The binder covers a surface of the phosphohistidine phosphatase SixA made up of helices, an adjoining strand and nearby loops. The starting design is a 92-residue minibinder that meets this surface with its second and third helices.

Target sequence: MKIILVRHAKAQERGSTEDDSKRNLVEKGYNQAEKAARQLKHIIEHCGNTYIWSSPLARAWQTALVLEEELSIRYVQQMDFIAEGTAQDLIRNIKAVGSTDCLIIVGHEPYLGEWVSEITGESVEFKKCQIAVLEFKEGSYLKGSFKLLERE

Starting binder sequence: MTLKELVENLRSRIEIAEALLERAERSGGPSESQVNSAVNAATRAYEALNEARDRLHAEGLDSDEEVEEARAALKVLRKRFRKVLKKAEALQ

Here is the predicted structure of the unmutated complex.
């Protein structure tokens, strides 16, 4: 199983909207998400099913929708825990994912970095639309391999 | 809701998004409010699309012609609102 972590793309500046959760992607953000989709295409090429889970915040959801379109993924949904949940929340939720499947998660800093640190011991700070790949051997979420990709 | 009802809701959401986008396109210099309204309506239409696709999956169906037509329409709307967004950002 591959768990693929993606930080949402560039959004409107903080404080530019009355509701921070509704800040939309800017044009540069859409370009970033398209570039991330090209990188993801190679990563998911041999997956069984591929799923996209997103934080419900507008900027994450809009990033996920670009990925859905560019990758032709059938299964896209919002998951509340991605906004600010723990690595334990992540592990609980991914138990339903099949051993040959790939899961793309569009989320936020600092939670993505915290998840990687708790699962792998690696220290990472995601740039917007940066991708990390976690590969787990069957039945072992504590011994996955980790790879952080350079952005295009 | 039935798949048919979900598809009708999806079509309604697309019509709303298209109308708001057309207003923003015709303004010549769309306001941030006009852009946000169109983007939010498009986002709600994608949510309706995902709900319809989830129902197809739950019913064991591979695809639906009306759902695929809606998906194609939303791809076109995305390209159009990105042009509007770029114009609005250039005016700021």
């Amino acid at each position: 199983m591959k768990i693929i972590l993606v930080r949402h793309a560039k959004a409107q500046e903080r404080g530019s909207t009355e509701d921070d959760s509704k800040r939309n992607l800017v044009e540069k953000g859409y370009n970033q998400a398209e570039k991330a989709a090209r990188q993801l295409k190679h990563i998911i090429e041999h997956c069984g099913n591929t799923y996209i889970w997103s934080s419900p915040l507008a900027r994450a959801w809009q990033t996920a929708l670009v990925l859905e379109e560019e990758l032709s993924i059938r299964y896209v949904q919002q998951m509340d825990f991605i906004a600010e949940g723990t690595a334990q929340d992540l592990i609980r939720n991914i138990k339903a994912v099949g051993s040959t499947d790939c899961l793309i998660i569009v989320g936020h800093e600092p939670y993505l970095g915290e998840w990687v640190s708790e699962i792998t011991g690696e220290s990472v700070e995601f740039k917007k639309c940066q991708i990390a790949v976690l590969e787990f051997k069957e039945g072992s979420y504590l011994k996955g391999s980790f790879k952080l990709l350079e952005r295009e | 809701m039935t798949l048919k009802e979900l598809v009708e809701n999806l079509r309604s959401r697309i019509e709303i998004a298209e109308a708001l986008l057309e207003r923003a396109e015709r303004s010549g210099g769309p306001s941030e409010s006009q852009v946000n309204s169109a983007v939010n309506a498009a986002t709600r239409a994608y949510e309706a699309l995902n709900e319809a696709r989830d129902r197809l999956h739950a019913e064991g169906l591979d695809s639906d012609e009306e759902v695929e037509e809606a998906r194609a329409a939303l791809k076109v709307l995305r390209k159009r609102f990105r042009k509007v967004l770029k114009k609005a950002e250039a005016l700021q």

All structures and binding effects described here are computed predictions, and none has been measured. Mutations refer to the binder, and each variant is compared with the baseline, the best design up to that point.

R53Q is predicted to weaken binding. In the starting design, Arg53 on helix 2 forms a salt bridge with target Glu68, hydrogen bonds to the backbone of target Ile73 and rests against target Arg74. The variant cannot be placed reliably. A shorter, neutral glutamine cannot make the salt bridge, which may matter in this pose.

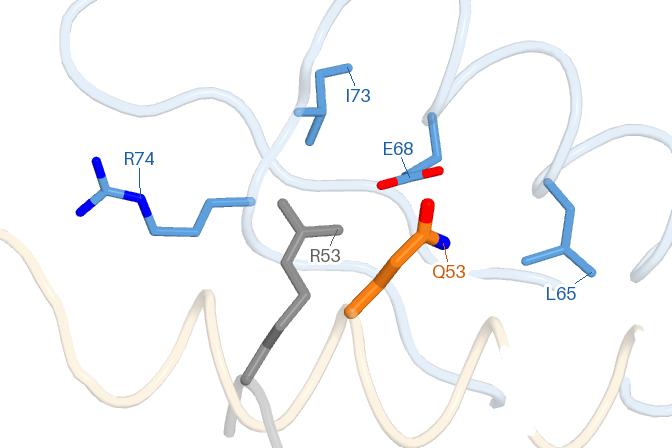
R53Q laid onto the baseline pose near target Leu65, Glu68, Ile73 and Arg74, with the old side chain gray, the new one orange and target residues blue. Each close-up shows one of several predicted models, with close polar atoms joined by dashes; the text counts only contacts that most of the models share.

T43P is expected to enhance affinity. Thr43 on helix 2 only grazes target Trp61 and Gln62, whereas proline packs against Trp61 and Gln78, its compact ring plausibly suiting the flat indole. The pose also shifts. Binder Glu32 reaches target Thr17 and the backbone of Glu18, despite the latter's like charge, while binder Arg53 loses its salt bridge to Glu68 and binder Leu85 leaves target Val26. The gain may owe something to this rearrangement. T43P enters the baseline.

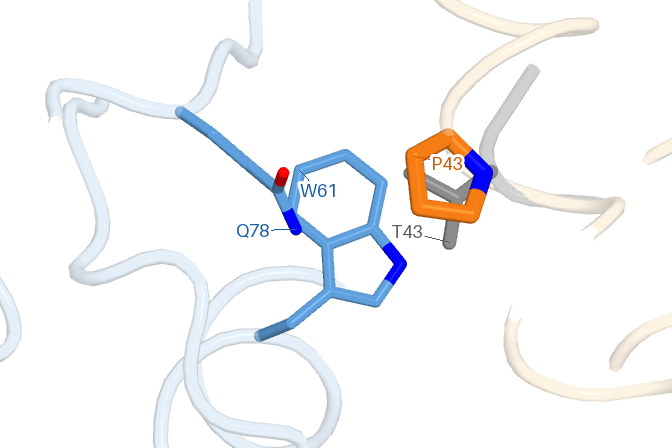
T43P beside target Trp61 and Gln78, with the old binder laid onto the new pose.

With R44Q, predicted affinity falls sharply. Arg44 on helix 2 has no persistent contact with the target, yet the variant has no dependable pose. The contacts do not explain this result.

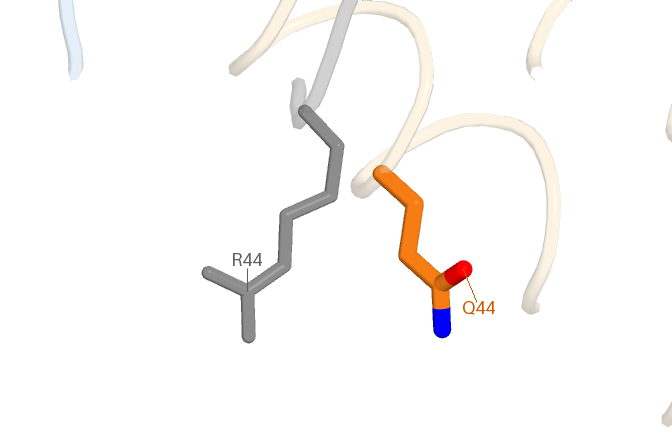
R44Q laid onto the baseline pose, with no target residue close enough to be drawn.

Y46Q is expected to hurt greatly. Tyr46 on helix 2 lies against a hydrophobic patch formed by target Trp61, Leu65 and Val76. With glutamine the binding mode is uncertain, probably because a small polar amide cannot cover this patch as an aromatic ring does.

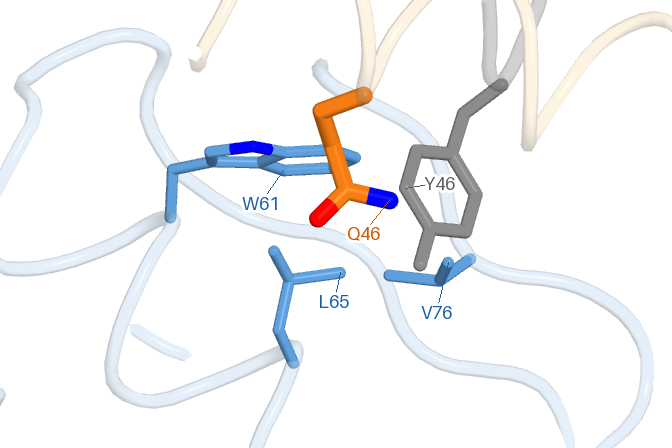
Y46Q laid onto the baseline pose near target Trp61, Leu65 and Val76.

The pair R78M and K86I, both on helix 3, is predicted to strengthen binding. Arg78 packs against target Leu65 and Glu69 and forms a salt bridge with the latter. Methionine keeps only the Leu65 contact, a reasonable match for its nonpolar chain. Ile86 lies against target Glu27, as Lys86 did, and binder Arg82 loses its salt bridge to that residue. Nonpolar packing may outweigh the lost charge pairs, but neither mutation can be credited alone. Both are carried forward.

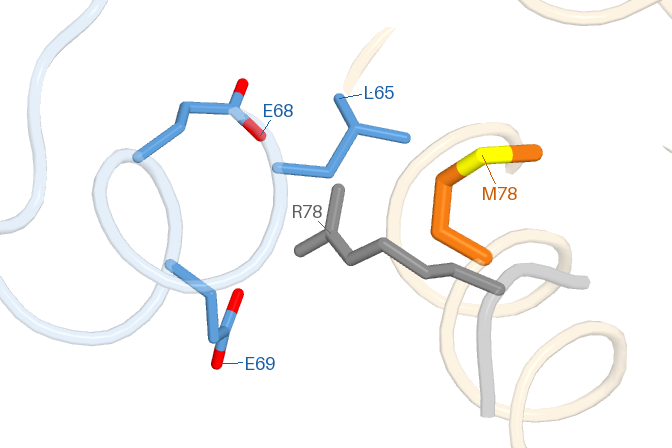
R78M beside target Leu65, Glu68 and Glu69.

E32Y is expected to reduce affinity substantially. Glu32 on helix 2 touches target Thr17 and hydrogen bonds to the backbone of Glu18. No reliable pose emerges with tyrosine, whose bulky ring may be unable to reproduce the carboxylate's fit against this loop.

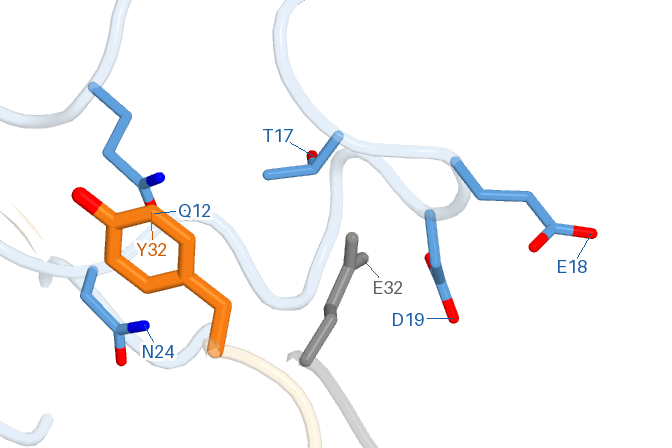
E32Y near target Thr17, Glu18 and Asp19.

Predicted affinity drops steeply with P43R. Arginine still touches target Trp61 but lacks proline's contact with Gln78. Along helix 3, Met78 loses target Leu65, Leu85 loses target Tyr30, and Glu89 loses its hydrogen bond to the backbone of target Glu27. A long, charged side chain here appears to disturb the seating of the whole binder.

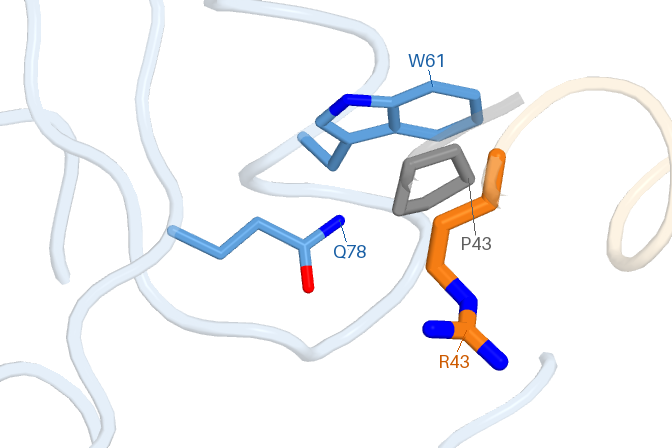
P43R beside target Trp61 and Gln78.

R82L is predicted to weaken binding markedly. Arg82 on helix 3 lies against target Tyr30 and forms a salt bridge with Glu34. Leucine offers nonpolar surface but neither the charge nor the reach, which may be why the variant finds no well-defined pose.

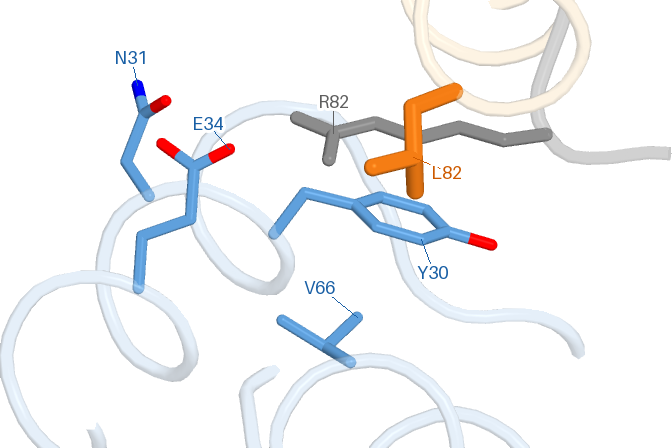
R82L near target Tyr30, Asn31 and Glu34.

Together, K75M and R82K are expected to hurt considerably. The position of the binder becomes uncertain. Methionine cannot maintain the salt bridge from Lys75 on helix 3 to target Glu69. Lysine at 82 stays positive but lacks the flat guanidinium group, and may serve target Tyr30 and Glu34 less well. Either mutation could be responsible.

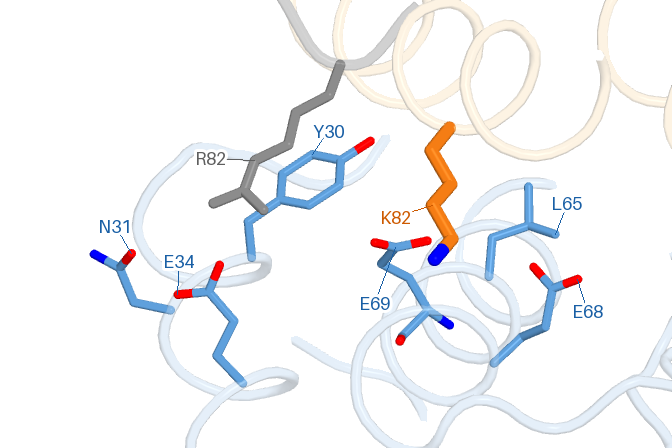
R82K laid onto the baseline pose near target Tyr30, Asn31 and Glu34.

Combining P43L with K79I is expected to reduce affinity greatly. Leucine replaces the proline that fits against target Trp61 and Gln78, and isoleucine removes the charge that pairs Lys79 on helix 3 with target Glu69. The complex is not modelled with confidence. Extra bulk at 43 would be consistent with the P43R result, but the lost salt bridge is an equally open explanation.

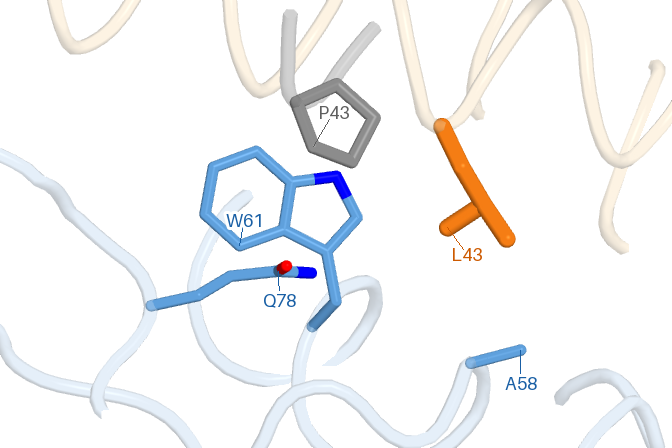
P43L laid onto the baseline pose near target Ala58, Trp61 and Gln78.

For N50Q with R82V, predicted affinity falls a long way. Asn50 on helix 2 packs against target Tyr75 and hydrogen bonds to the backbone of Val76, a geometry that a longer amide could upset. Valine at 82 cannot pair with target Glu34. No trustworthy pose results, and since R82L alone is so costly, the outcome says little about Gln50.

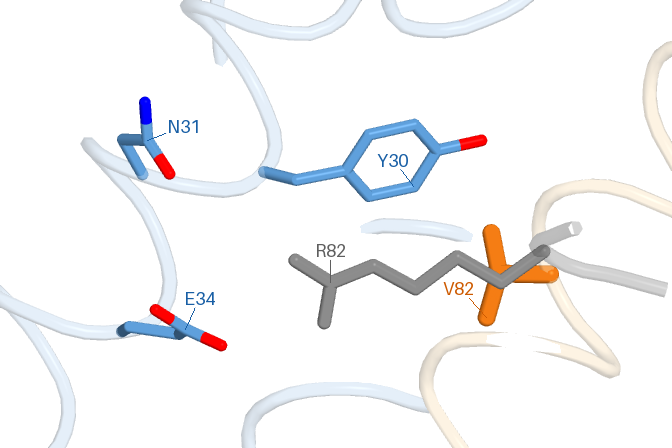
R82V near target Tyr30, Asn31 and Glu34.

E32D is predicted to weaken binding. Aspartate retains the charge, but the contacts with target Thr17 and the Glu18 backbone are gone and nothing stable replaces them. Being one methylene shorter, it probably falls short of the loop.

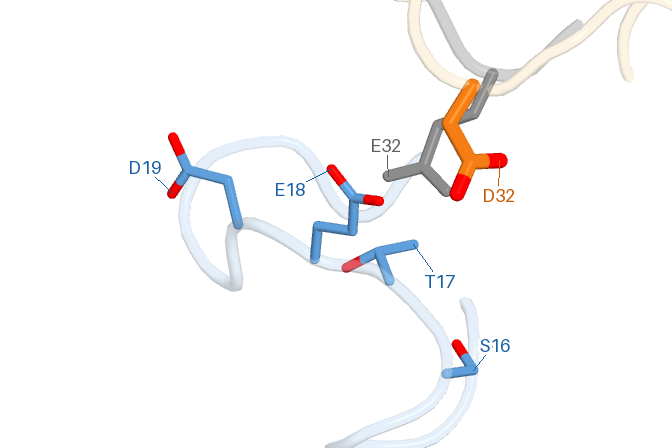
E32D near target Ser16, Thr17, Glu18 and Asp19.

D54Q with E89M is expected to hurt severely. Asp54 on helix 2 only brushes target Tyr75, while Glu89 on helix 3 rests on target Val26 and hydrogen bonds to the backbone of Glu27. The variant has no settled binding mode. Methionine is a poor substitute for that hydrogen bond, although the two mutations are not separated.

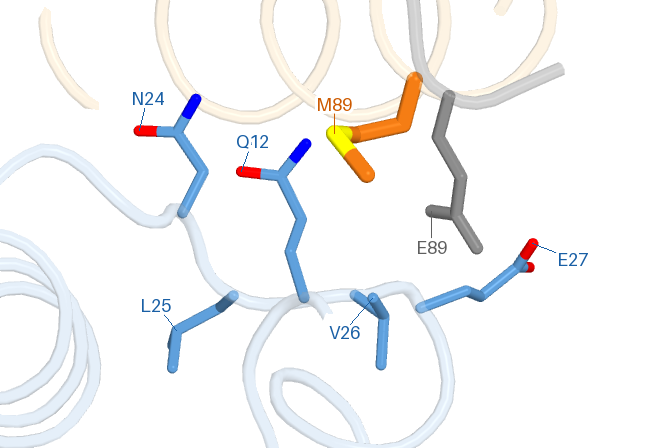
E89M near target Asn24, Val26 and Glu27.

E32T brings a large fall in predicted affinity. Threonine holds no lasting contact with the target, giving up both Thr17 and the Glu18 backbone. Together with the aspartate and tyrosine variants, this suggests that the loop needs both the length and the hydrogen-bonding tip of glutamate.

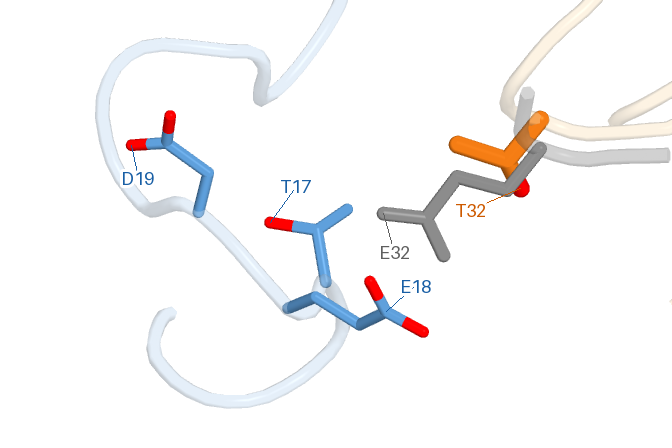
E32T near target Thr17, Glu18 and Asp19.

R53Q, made again on the current baseline, is expected to enhance affinity. Here Arg53 has no salt bridge to target Glu68. It hydrogen bonds to the backbone of target Arg74 and packs against Arg74 and Tyr75, bringing two positive charges close together. Glutamine keeps the hydrogen bond and the Tyr75 contact without that repulsion. Binder His57 also gains packing on Tyr75, while binder Lys75 loses its salt bridge to target Glu69. The contrast with the earlier R53Q variant suggests that the charge is useful only while it has an acidic partner. The mutation joins the baseline.

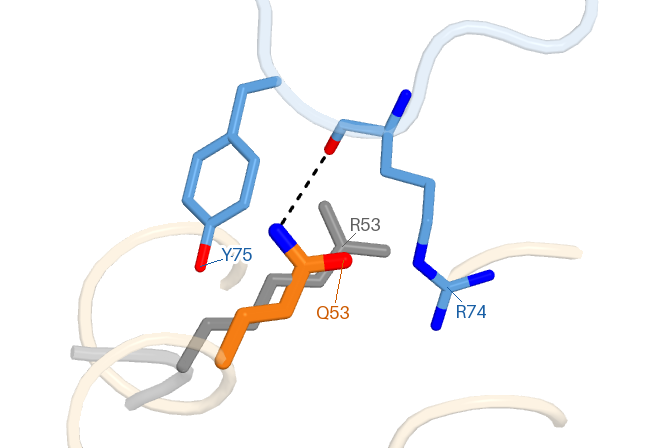
R53Q beside target Arg74 and Tyr75.

Y46Q, repeated on this baseline, is predicted to weaken binding greatly. Tyr46 still covers target Trp61, Leu65 and Val76, and glutamine again leaves the pose unresolved. The same result in two backgrounds supports a need for a large ring on this patch.

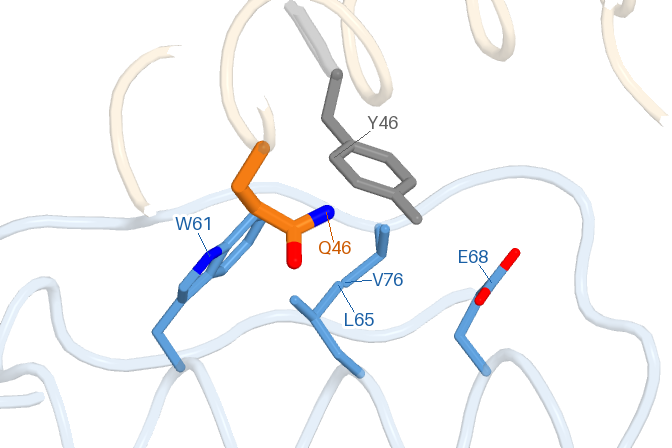
Y46Q laid onto the baseline pose near target Trp61, Leu65, Glu68 and Val76.

With E32T and M78R together, predicted affinity falls heavily. Threonine replaces the glutamate that contacts target Thr17 and Glu18, and arginine returns in place of the methionine on target Leu65. The binder cannot be positioned with confidence. E32T was already very costly alone, so the effect of M78R remains unknown.

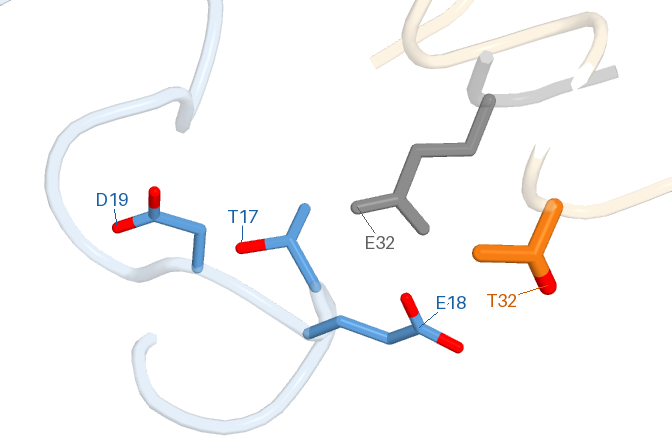
E32T laid onto the baseline pose near target Thr17, Glu18 and Asp19.

The best design overall carries T43P, R53Q, R78M and K86I. Its interface is modelled with confidence, and it is predicted to bind far better than the starting design.

Final binder sequence: MTLKELVENLRSRIEIAEALLERAERSGGPSESQVNSAVNAAPRAYEALNEAQDRLHAEGLDSDEEVEEARAALKVLMKRFRKVLIKAEALQ

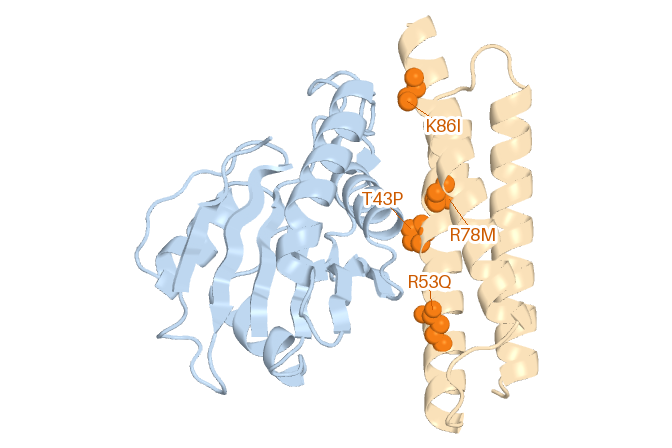
The final complex, with the target pale blue, the binder pale orange and side chains that differ from the start as orange spheres.

On binder helix 2, the predictions favor an aromatic Tyr46 over target Trp61, Leu65 and Val76, and a compact Pro43 against Trp61 and Gln78. Glu32 supplies the reach to hydrogen bond to the target backbone at Glu18. Along the target's strand, polar binder residues Asn50, Gln53, Asp54 and His57 engage Arg74, Tyr75 and Val76, with a neutral side chain preferred at 53 in the final pose.

On helix 3, the predictions favor Arg82 against target Tyr30 and Glu34, and the nonpolar pair Met78 and Ile86 against target Leu65 and Glu27. Binder Lys79, paired with target Glu69, and Glu89, bonded to the backbone of target Glu27, also appear worth keeping, though each was changed only alongside another mutation. The predictions argue against shorter or bulkier residues at 32, a long charged residue at 43, glutamine at 46, loss of arginine at 82, and an unpaired positive charge at 53 beside target Arg74. They also favor keeping binder Arg44, a reminder that a residue without steady target contacts is not necessarily free to change.